Student: A tyrosine sits on a helical stretch of this target, with glutamates nearby. The protein is UPF0738 protein MJG50_12915 from Bacillaceae, and the binder is a nanobody.

The target sequence is: MQKHIEINNFQLLNDKLMLEGNCSNISTDSLKASGQMLVDSDSYAFIYKLENEQEYIYVRLTIELWTALKNVINNRLPVVLQLNGLKIELENIIEELTYLISNIEGNANYGEEMVAKVEEAFL

The starting design is: QLQLVESGGGLVQAGGSLRLSCTASGSAKVMGWFRQGPGKEREFVASIYIRLGTIYYVDSVKGRFTISRDNAKNTLYLQMNSLKSEDTAVYYCAAITNGGQREFGHWGKGTRVTVSS

The predicted pose of the binder on its target:
């Protein structure tokens, strides 16, 4: 069973993007950024993977965040997730996100709606 | 098959400048420059994501080299300033055309840059 973190608040600052997420039943011991991302084209989300010793935990970056993520790319800002008092920098997010956007660009395999939404928000 | 043709290499004194060009025969998602110095492995120099515009440089060239693109001419440029002897290499244009690829799969024949002291 995959564990997910939803982002319930975010703040784009001059020097970073702060994300606030909630988790229950997820141990924060040894929790760290994996530096890897995925796409969830069915729900129009980018997924950033966190990991602990046993499993991946999937941080969902849904459409309402995409304008802020465009700013992150353009200004090369760090992204920091706050989770139960813990702060984790989402390392490598610009590189991974840039790669995924490039992969989705013009690629009907992701579905017409996902492609259109990504191109509108980022390209 | 995507073709990449480099030009602009030559002999230049240390501290000098040179501009490389790479003309592509078709579309790419990422274009970039690599170089191979005498007795060395090929190394990444710079790249650009064509539509998003994101640019990457290897640390040793930051502030001295500038990658750019003329979309109308389908041409990639590398402006090389403040050249050093360690920049001596054959410079290759490279491209990624397919989604899901992280490695460059299309390569030009290269253009030689020699920096004399």
């Amino acid at each position: 069973m995959q564990k997910h973190i939803e982002i319930n608040n975010f703040q784009l600052l001059n020097d970073k993007l702060m994300l606030e997420g909630n988790c229950s039943n997820i141990s924060t011991d040894s929790l760290k950024a994996s530096g890897q991302m995925l796409v969830d084209s069915d729900s129009y989300a980018f997924i950033y993977k966190l990991e602990n010793e046993q499993e991946y935990i999937y941080v969902r970056l849904t459409i309402e965040l995409w304008t802020a993520l465009k700013n992150v790319i353009n200004n090369r800002l760090p992204v920091v997730l706050q989770l139960n008092g813990l702060k984790i920098e989402l390392e490598n997010i610009i590189e991974e996100l840039t790669y995924l956007i490039s992969n989705i660009e013009g690629n009907a395999n992701y579905g017409e709606e996902m492609v259109a939404k990504v191109e509108e928000a980022f390209l | 098959q995507l073709q990449l043709v480099e030009s602009g290499g030559g002999l230049v004194q240390a501290g000098g400048s040179l501009r490389l060009s790479c003309t592509a025969s078709g579309s790419a998602k990422v274009m970039g420059w690599f170089r191979q110095g005498p007795g060395k492995e090929r190394e990444f120099v710079a790249s650009i994501y064509i539509r998003l515009g994101t640019i990457y440089y290897v640390d040793s060239v930051k502030g001295r080299f500038t990658i750019s693109r003329d979309n109308a001419k389908n041409t990639l440029y590398l402006q090389m300033n403040s050249l050093k002897s360690e920049d001596t290499a054959v410079y290759y244009c490279a491209a990624i055309t397919n989604g899901g690829q992280r490695e460059f799969g299309h390569w030009g024949k290269g253009t030689r840059v020699t920096v004399s002291s």

How do they meet?

Tutor: That tyrosine is target Y99, contacted by binder G100 and R102. Binder Y49, L52 and T54 gather around target T98, while binder K29 and R51 reach target E105. All structures and binding effects here are predicted by computation, not measured in a laboratory.

Student: Take L to E at position 52 with T to D at position 54. Binder L52 lies against target I73, T98, F122 and L123, and T54 against target T98.

Tutor: The score is about level, so the start remains the working design, the one each new design builds on and is compared with. The nanobody adopts a different pose, where E52 has no steady partner and D54 forms a salt bridge with target K87. The tie therefore says little about acids in the original pose.

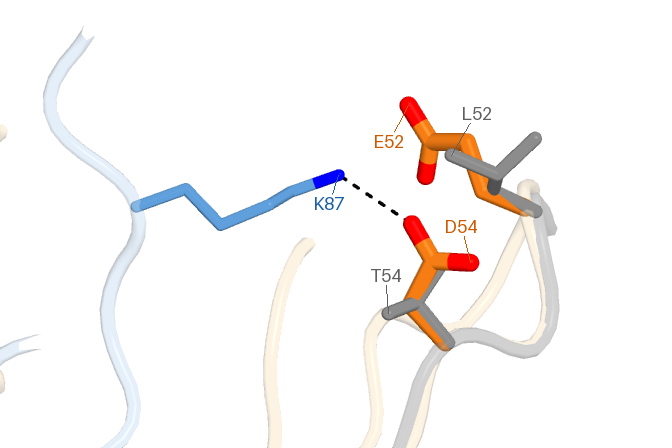
L to E at position 52 and T to D at position 54 are shown with target K87, the old binder laid onto the new pose, with old side chains gray, new ones orange and target residues blue. In every panel, a dashed line is a polar contact in that particular model; a bond that most other predictions lack is treated as absent in the text.

Student: What about K to L at position 29 with L to Y at position 52? Binder K29 hydrogen-bonds to the backbone of target S102 and E105, and L52 occupies that largely nonpolar patch.

Tutor: This design underperforms in silico, and no reliable placement emerges. Leucine's side chain cannot make those hydrogen bonds, and tyrosine may crowd the patch, but the effects cannot be separated.

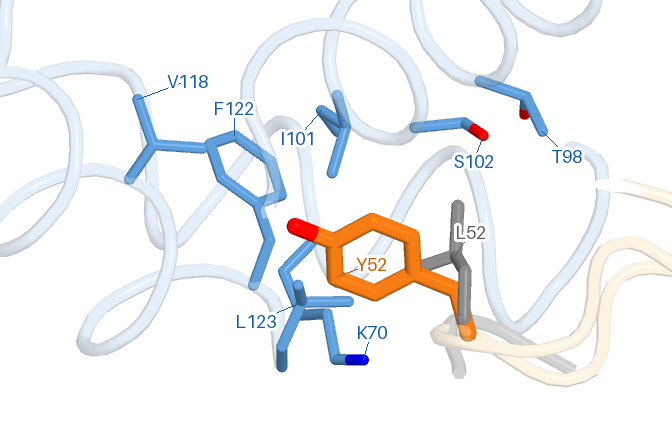
L to Y at position 52 is laid onto the earlier pose, near target T98, I101, F122 and L123.

Student: And G to T at position 99 with Q to V at position 101? Binder G99 only grazes target N103, as binder Q101 does target Y99.

Tutor: The pair is superior by the score and enters the working design. Binder T99 rests against target N103, while V101 still only brushes target Y99. Binder K29 trades its backbone bond to target E105 for a salt bridge, and R51 loses its bridge there. The added packing may help, though this design isolates neither swap.

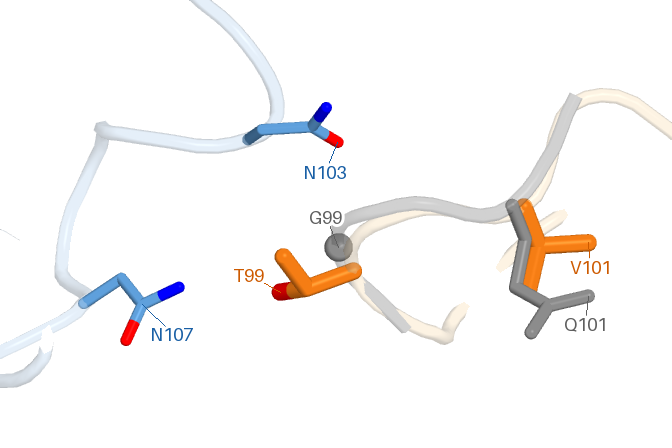
G to T at position 99 and Q to V at position 101 appear with target N103 and N107.

Student: Binder Y56 leans on target E95. What does Y to A at position 56 do?

Tutor: It is inferior by the score. A56 has no lasting contact, binder R51 leaves target L123, and the bridge to target E105 passes back from K29 to R51. Alanine is probably too short to reach the helix.

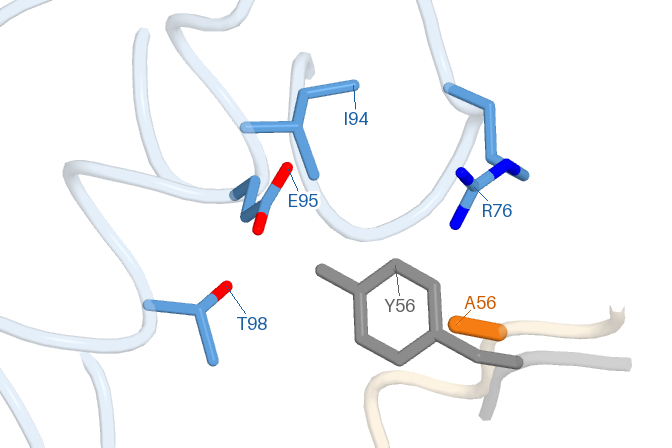
Y to A at position 56 appears with target R76, I94, E95 and T98.

Student: How about G to Q at position 100? That glycine's backbone hydrogen-bonds to target Y99 and N103.

Tutor: In silico, it underperforms. Both bonds survive, binder T99 gains contact with target S102, and the contacts at target E105 return to their starting arrangement. These changes do not explain the drop; perhaps the loop prefers glycine's flexibility.

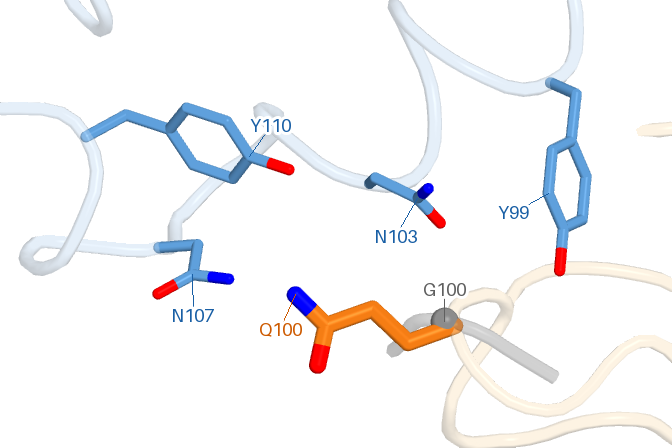
G to Q at position 100 is shown beside target Y99, N103, N107 and Y110.

Student: Consider Y to T at position 49 with R to N at position 51. Binder Y49 touches target T98 and S102, and R51 touches target E105 and L123.

Tutor: That design is far inferior by the score, with no dependable pose. Both side chains shrink, probably removing packing surface, but neither can be blamed alone.

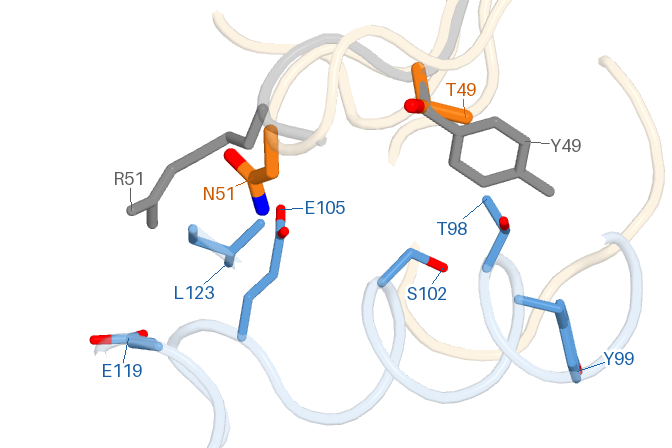
Y to T at position 49 and R to N at position 51 are laid onto the earlier pose, near target T98, S102, E105 and L123.

Student: And Y to L at position 49 alone, replacing the ring over target T98 and S102?

Tutor: It underperforms by a wide margin in silico, and the nanobody's placement is uncertain. Being nonpolar seems insufficient here; tyrosine's flat shape or its hydroxyl may matter.

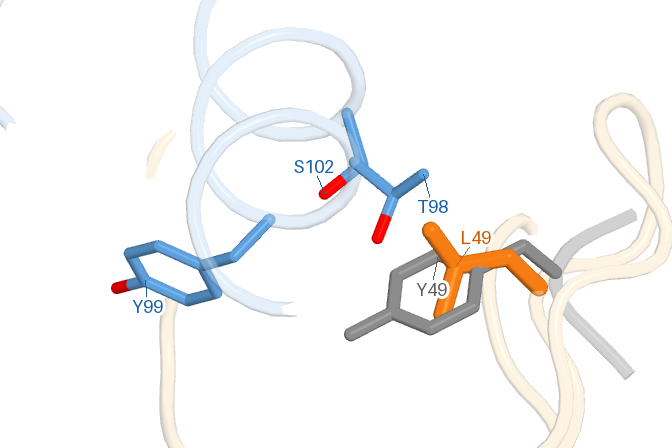
Y to L at position 49 appears with target T98, Y99 and S102.

Student: Binder R102 forms a salt bridge with target E96 and lies against target Y99. What follows from R to F at position 102?

Tutor: The result is much inferior by the score, without a trustworthy pose. Phenylalanine could plausibly pack against a tyrosine, but it cannot pair with glutamate, so the lost charge is a likely cause.

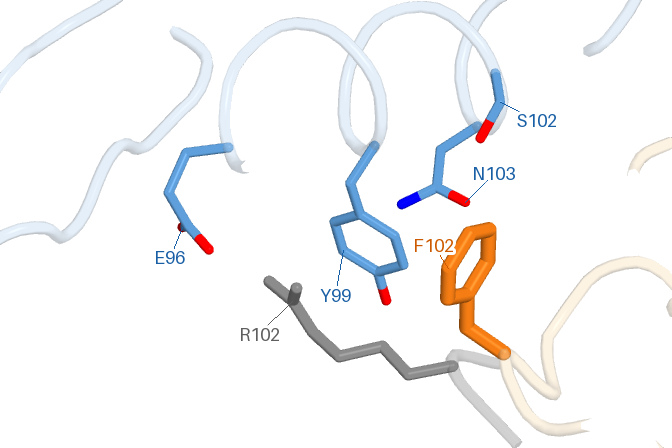
R to F at position 102 is laid onto the earlier pose, near target E96, Y99, S102 and N103.

Student: What of I to D at position 55? Binder I55 makes a backbone hydrogen bond to target R76.

Tutor: It outperforms the working design in silico and is carried forward. D55 keeps that bond and adds a salt bridge to target R76, while binder Y56 gains a hydrogen bond to target T98. The backbone probably already holds this position where an acid can meet the arginine.

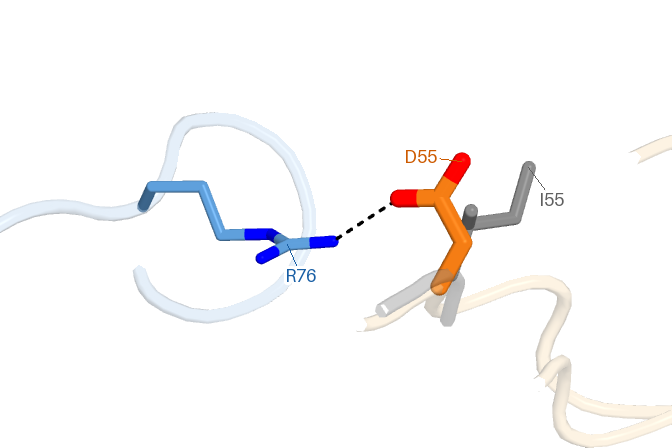
I to D at position 55 is shown with target R76.

Student: Binder T54 sits against target T98. How does T to V at position 54 fare?

Tutor: It is comparable by the score, so T54 stays. V54 touches target I73 as well as T98, but binder L52 loses I73. The similarly sized valine may simply redistribute the packing.

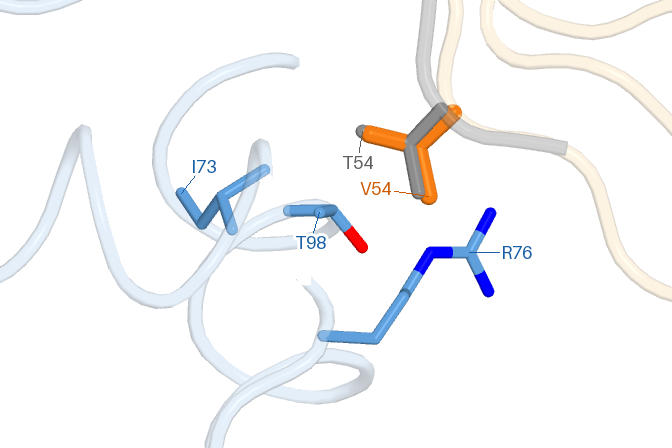
T to V at position 54 appears with target I73, R76 and T98.

Student: Suppose L to V at position 52 comes with R to E at position 102. The leucine covers the nonpolar patch, and the arginine meets target E96 and Y99.

Tutor: Together they underperform heavily in silico, and no convincing pose remains. Glutamate may repel target E96, and valine may fall short of the patch, though their shares are unknown.

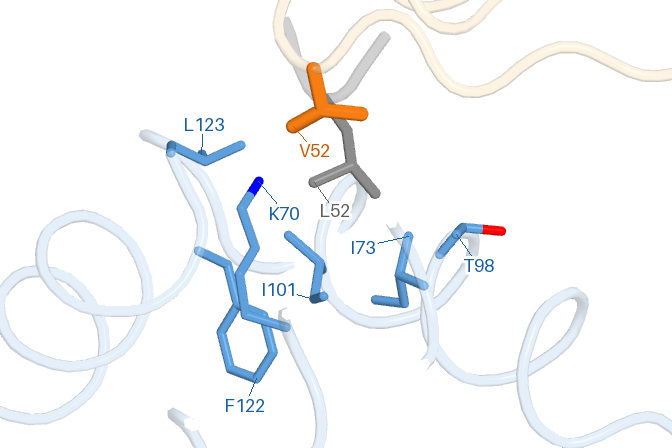
L to V at position 52 is laid onto the earlier pose, near target I73, T98, F122 and L123.

Student: Binder N98 has no consistent contact with the target. What happens with N to G at position 98?

Tutor: By the score, it is inferior. G98 has no steady partner either. Binder L52 shifts from target I73 and F122 toward I101, and binder R51 exchanges a salt bridge with target E119, present in the working design, for one with E105. The effect looks indirect, perhaps through a looser loop.

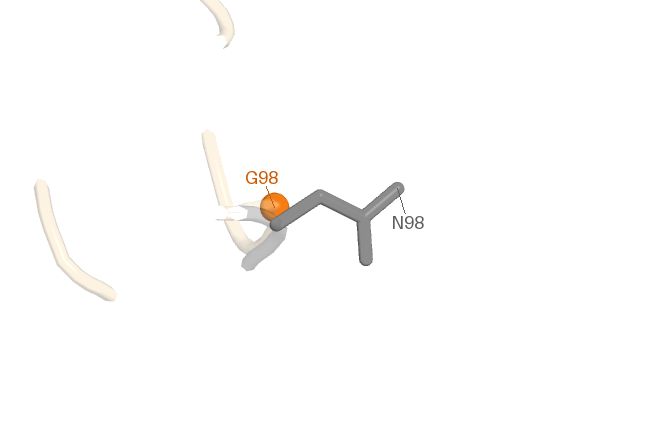
N to G at position 98 is shown, with no target residue close enough to draw.

Student: And T to G at position 99, where the threonine rests on target N103?

Tutor: The reversal underperforms in silico. Binder G99 hardly reaches target N103, and R51 loses its bridge to target E119. Since binder V101 is unchanged, this isolates a contribution from threonine, probably through packing or a steadier loop.

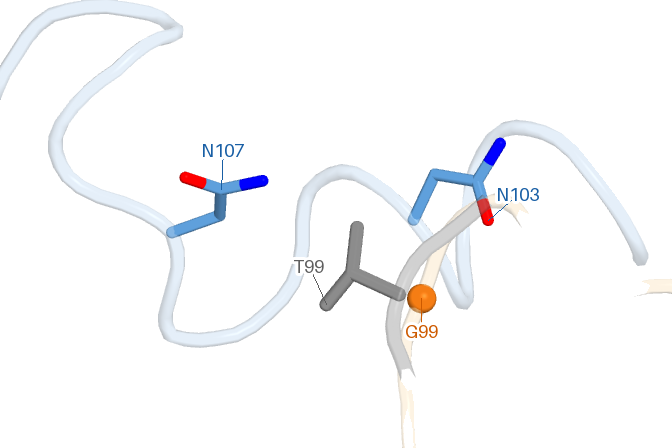
T to G at position 99 appears with target N103 and N107.

Student: Binder Y49 now touches target T98, Y99 and S102. What about Y to W at position 49?

Tutor: Tryptophan is far inferior by the score. It touches the same residues, but binder L52 loses target I73, and R51 loses target L123 and moves its bridge from E119 to E105. The larger ring may displace its neighbors. With the leucine result, this suggests a fit specific to tyrosine.

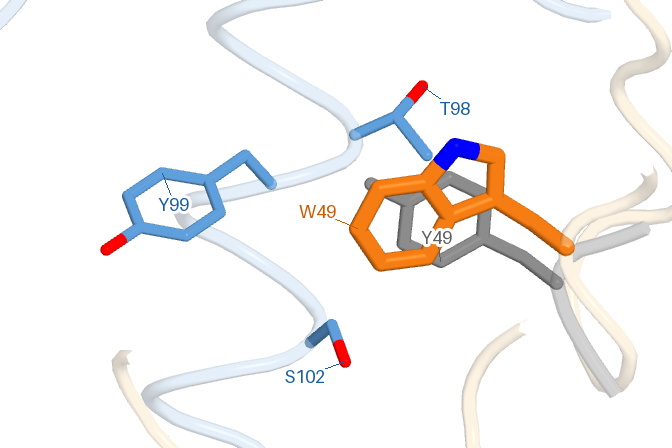
Y to W at position 49 is shown beside target T98, Y99 and S102.

Student: How does G to K at position 100 compare, given glycine's backbone bonds to target Y99 and N103?

Tutor: It underperforms severely in silico. K100 keeps only the bond to target N103. Binder T99 turns from N103 to target Y99, L52 loses target I73, and R51 switches from target E119 to E105. As with glutamine, a long side chain may disturb a turn suited to glycine.

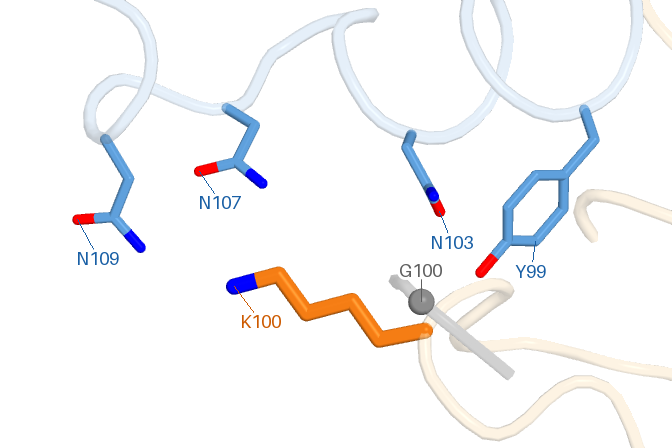
G to K at position 100 appears with target Y99, N103, N107 and N109.

Student: Binder Y56 lies against target E95 and hydrogen-bonds to target T98. What does Y to F at position 56 bring?

Tutor: This swap is superior by the score and joins the working design. F56 gives up the hydrogen bond but contacts target I94, E95 and T98. Binder T54 gains target I73, while R51 loses its bridge to target E119. Without the hydroxyl, the ring may settle better against the helix, providing surface that alanine lacks.

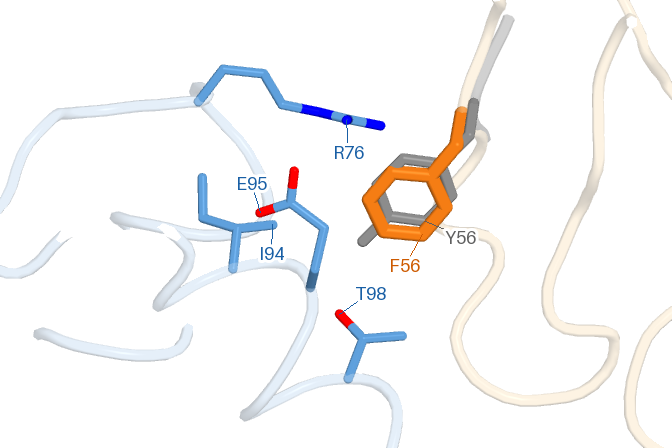
Y to F at position 56 is shown with target R76, I94, E95 and T98.

Student: Take K to G at position 29 with L to I at position 52. Binder K29 bonds to the backbone of target S102 and pairs with E105, while L52 touches target I73, T98, F122 and L123.

Tutor: The combination underperforms in silico. G29 has no stable contact, and I52 touches only target I101 and L123. Either the missing lysine or isoleucine's different branching could be responsible.

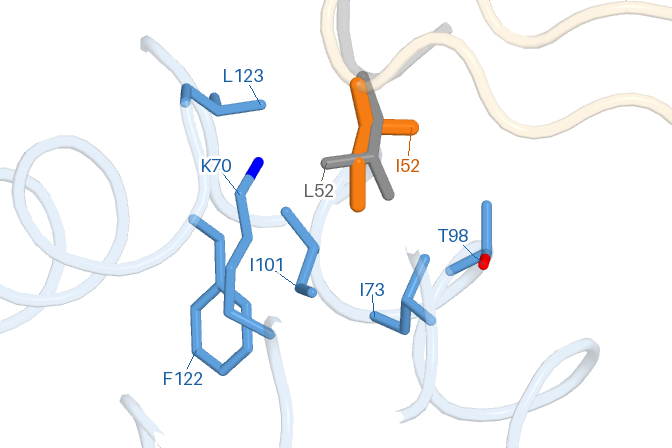
L to I at position 52 appears with target I73, T98, I101, F122 and L123.

Student: Which design is best overall?

Tutor: The one carrying I to D at position 55, Y to F at position 56, G to T at position 99 and Q to V at position 101. It is far superior to the start by the score, and its predicted interface is moderately confident.

Its sequence is: QLQLVESGGGLVQAGGSLRLSCTASGSAKVMGWFRQGPGKEREFVASIYIRLGTDFYVDSVKGRFTISRDNAKNTLYLQMNSLKSEDTAVYYCAAITNTGVREFGHWGKGTRVTVSS

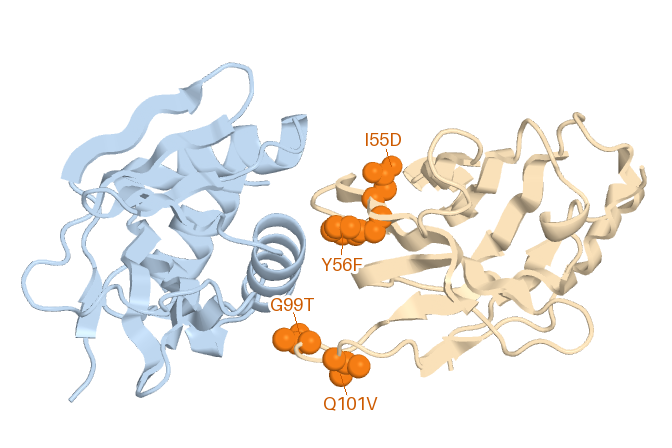
The whole final complex is shown with the target pale blue, the binder pale orange and the side chains that differ from the start as orange spheres.

Student: So what does this target want from a binder?

Tutor: The predictions favor closely fitted packing around target T98, with tyrosine at binder position 49 and phenylalanine at 56. Threonine and valine serve about equally at 54. They also favor complementary charges, with binder D55 facing target R76, and binder R102 facing target E96 and lying against target Y99. Near target N103, they prefer binder T99 and G100, with N98 retained beside them.

Binder L52 on the nonpolar patch, and K29 and R51 near target E105, look worth keeping, although that evidence comes only from paired swaps. The contribution of binder V101 is unresolved. The predictions disfavor leucine or tryptophan at binder position 49, removing the ring at 56, glycine at 98 or 99, long side chains at 100, and giving up the positive charge at 102.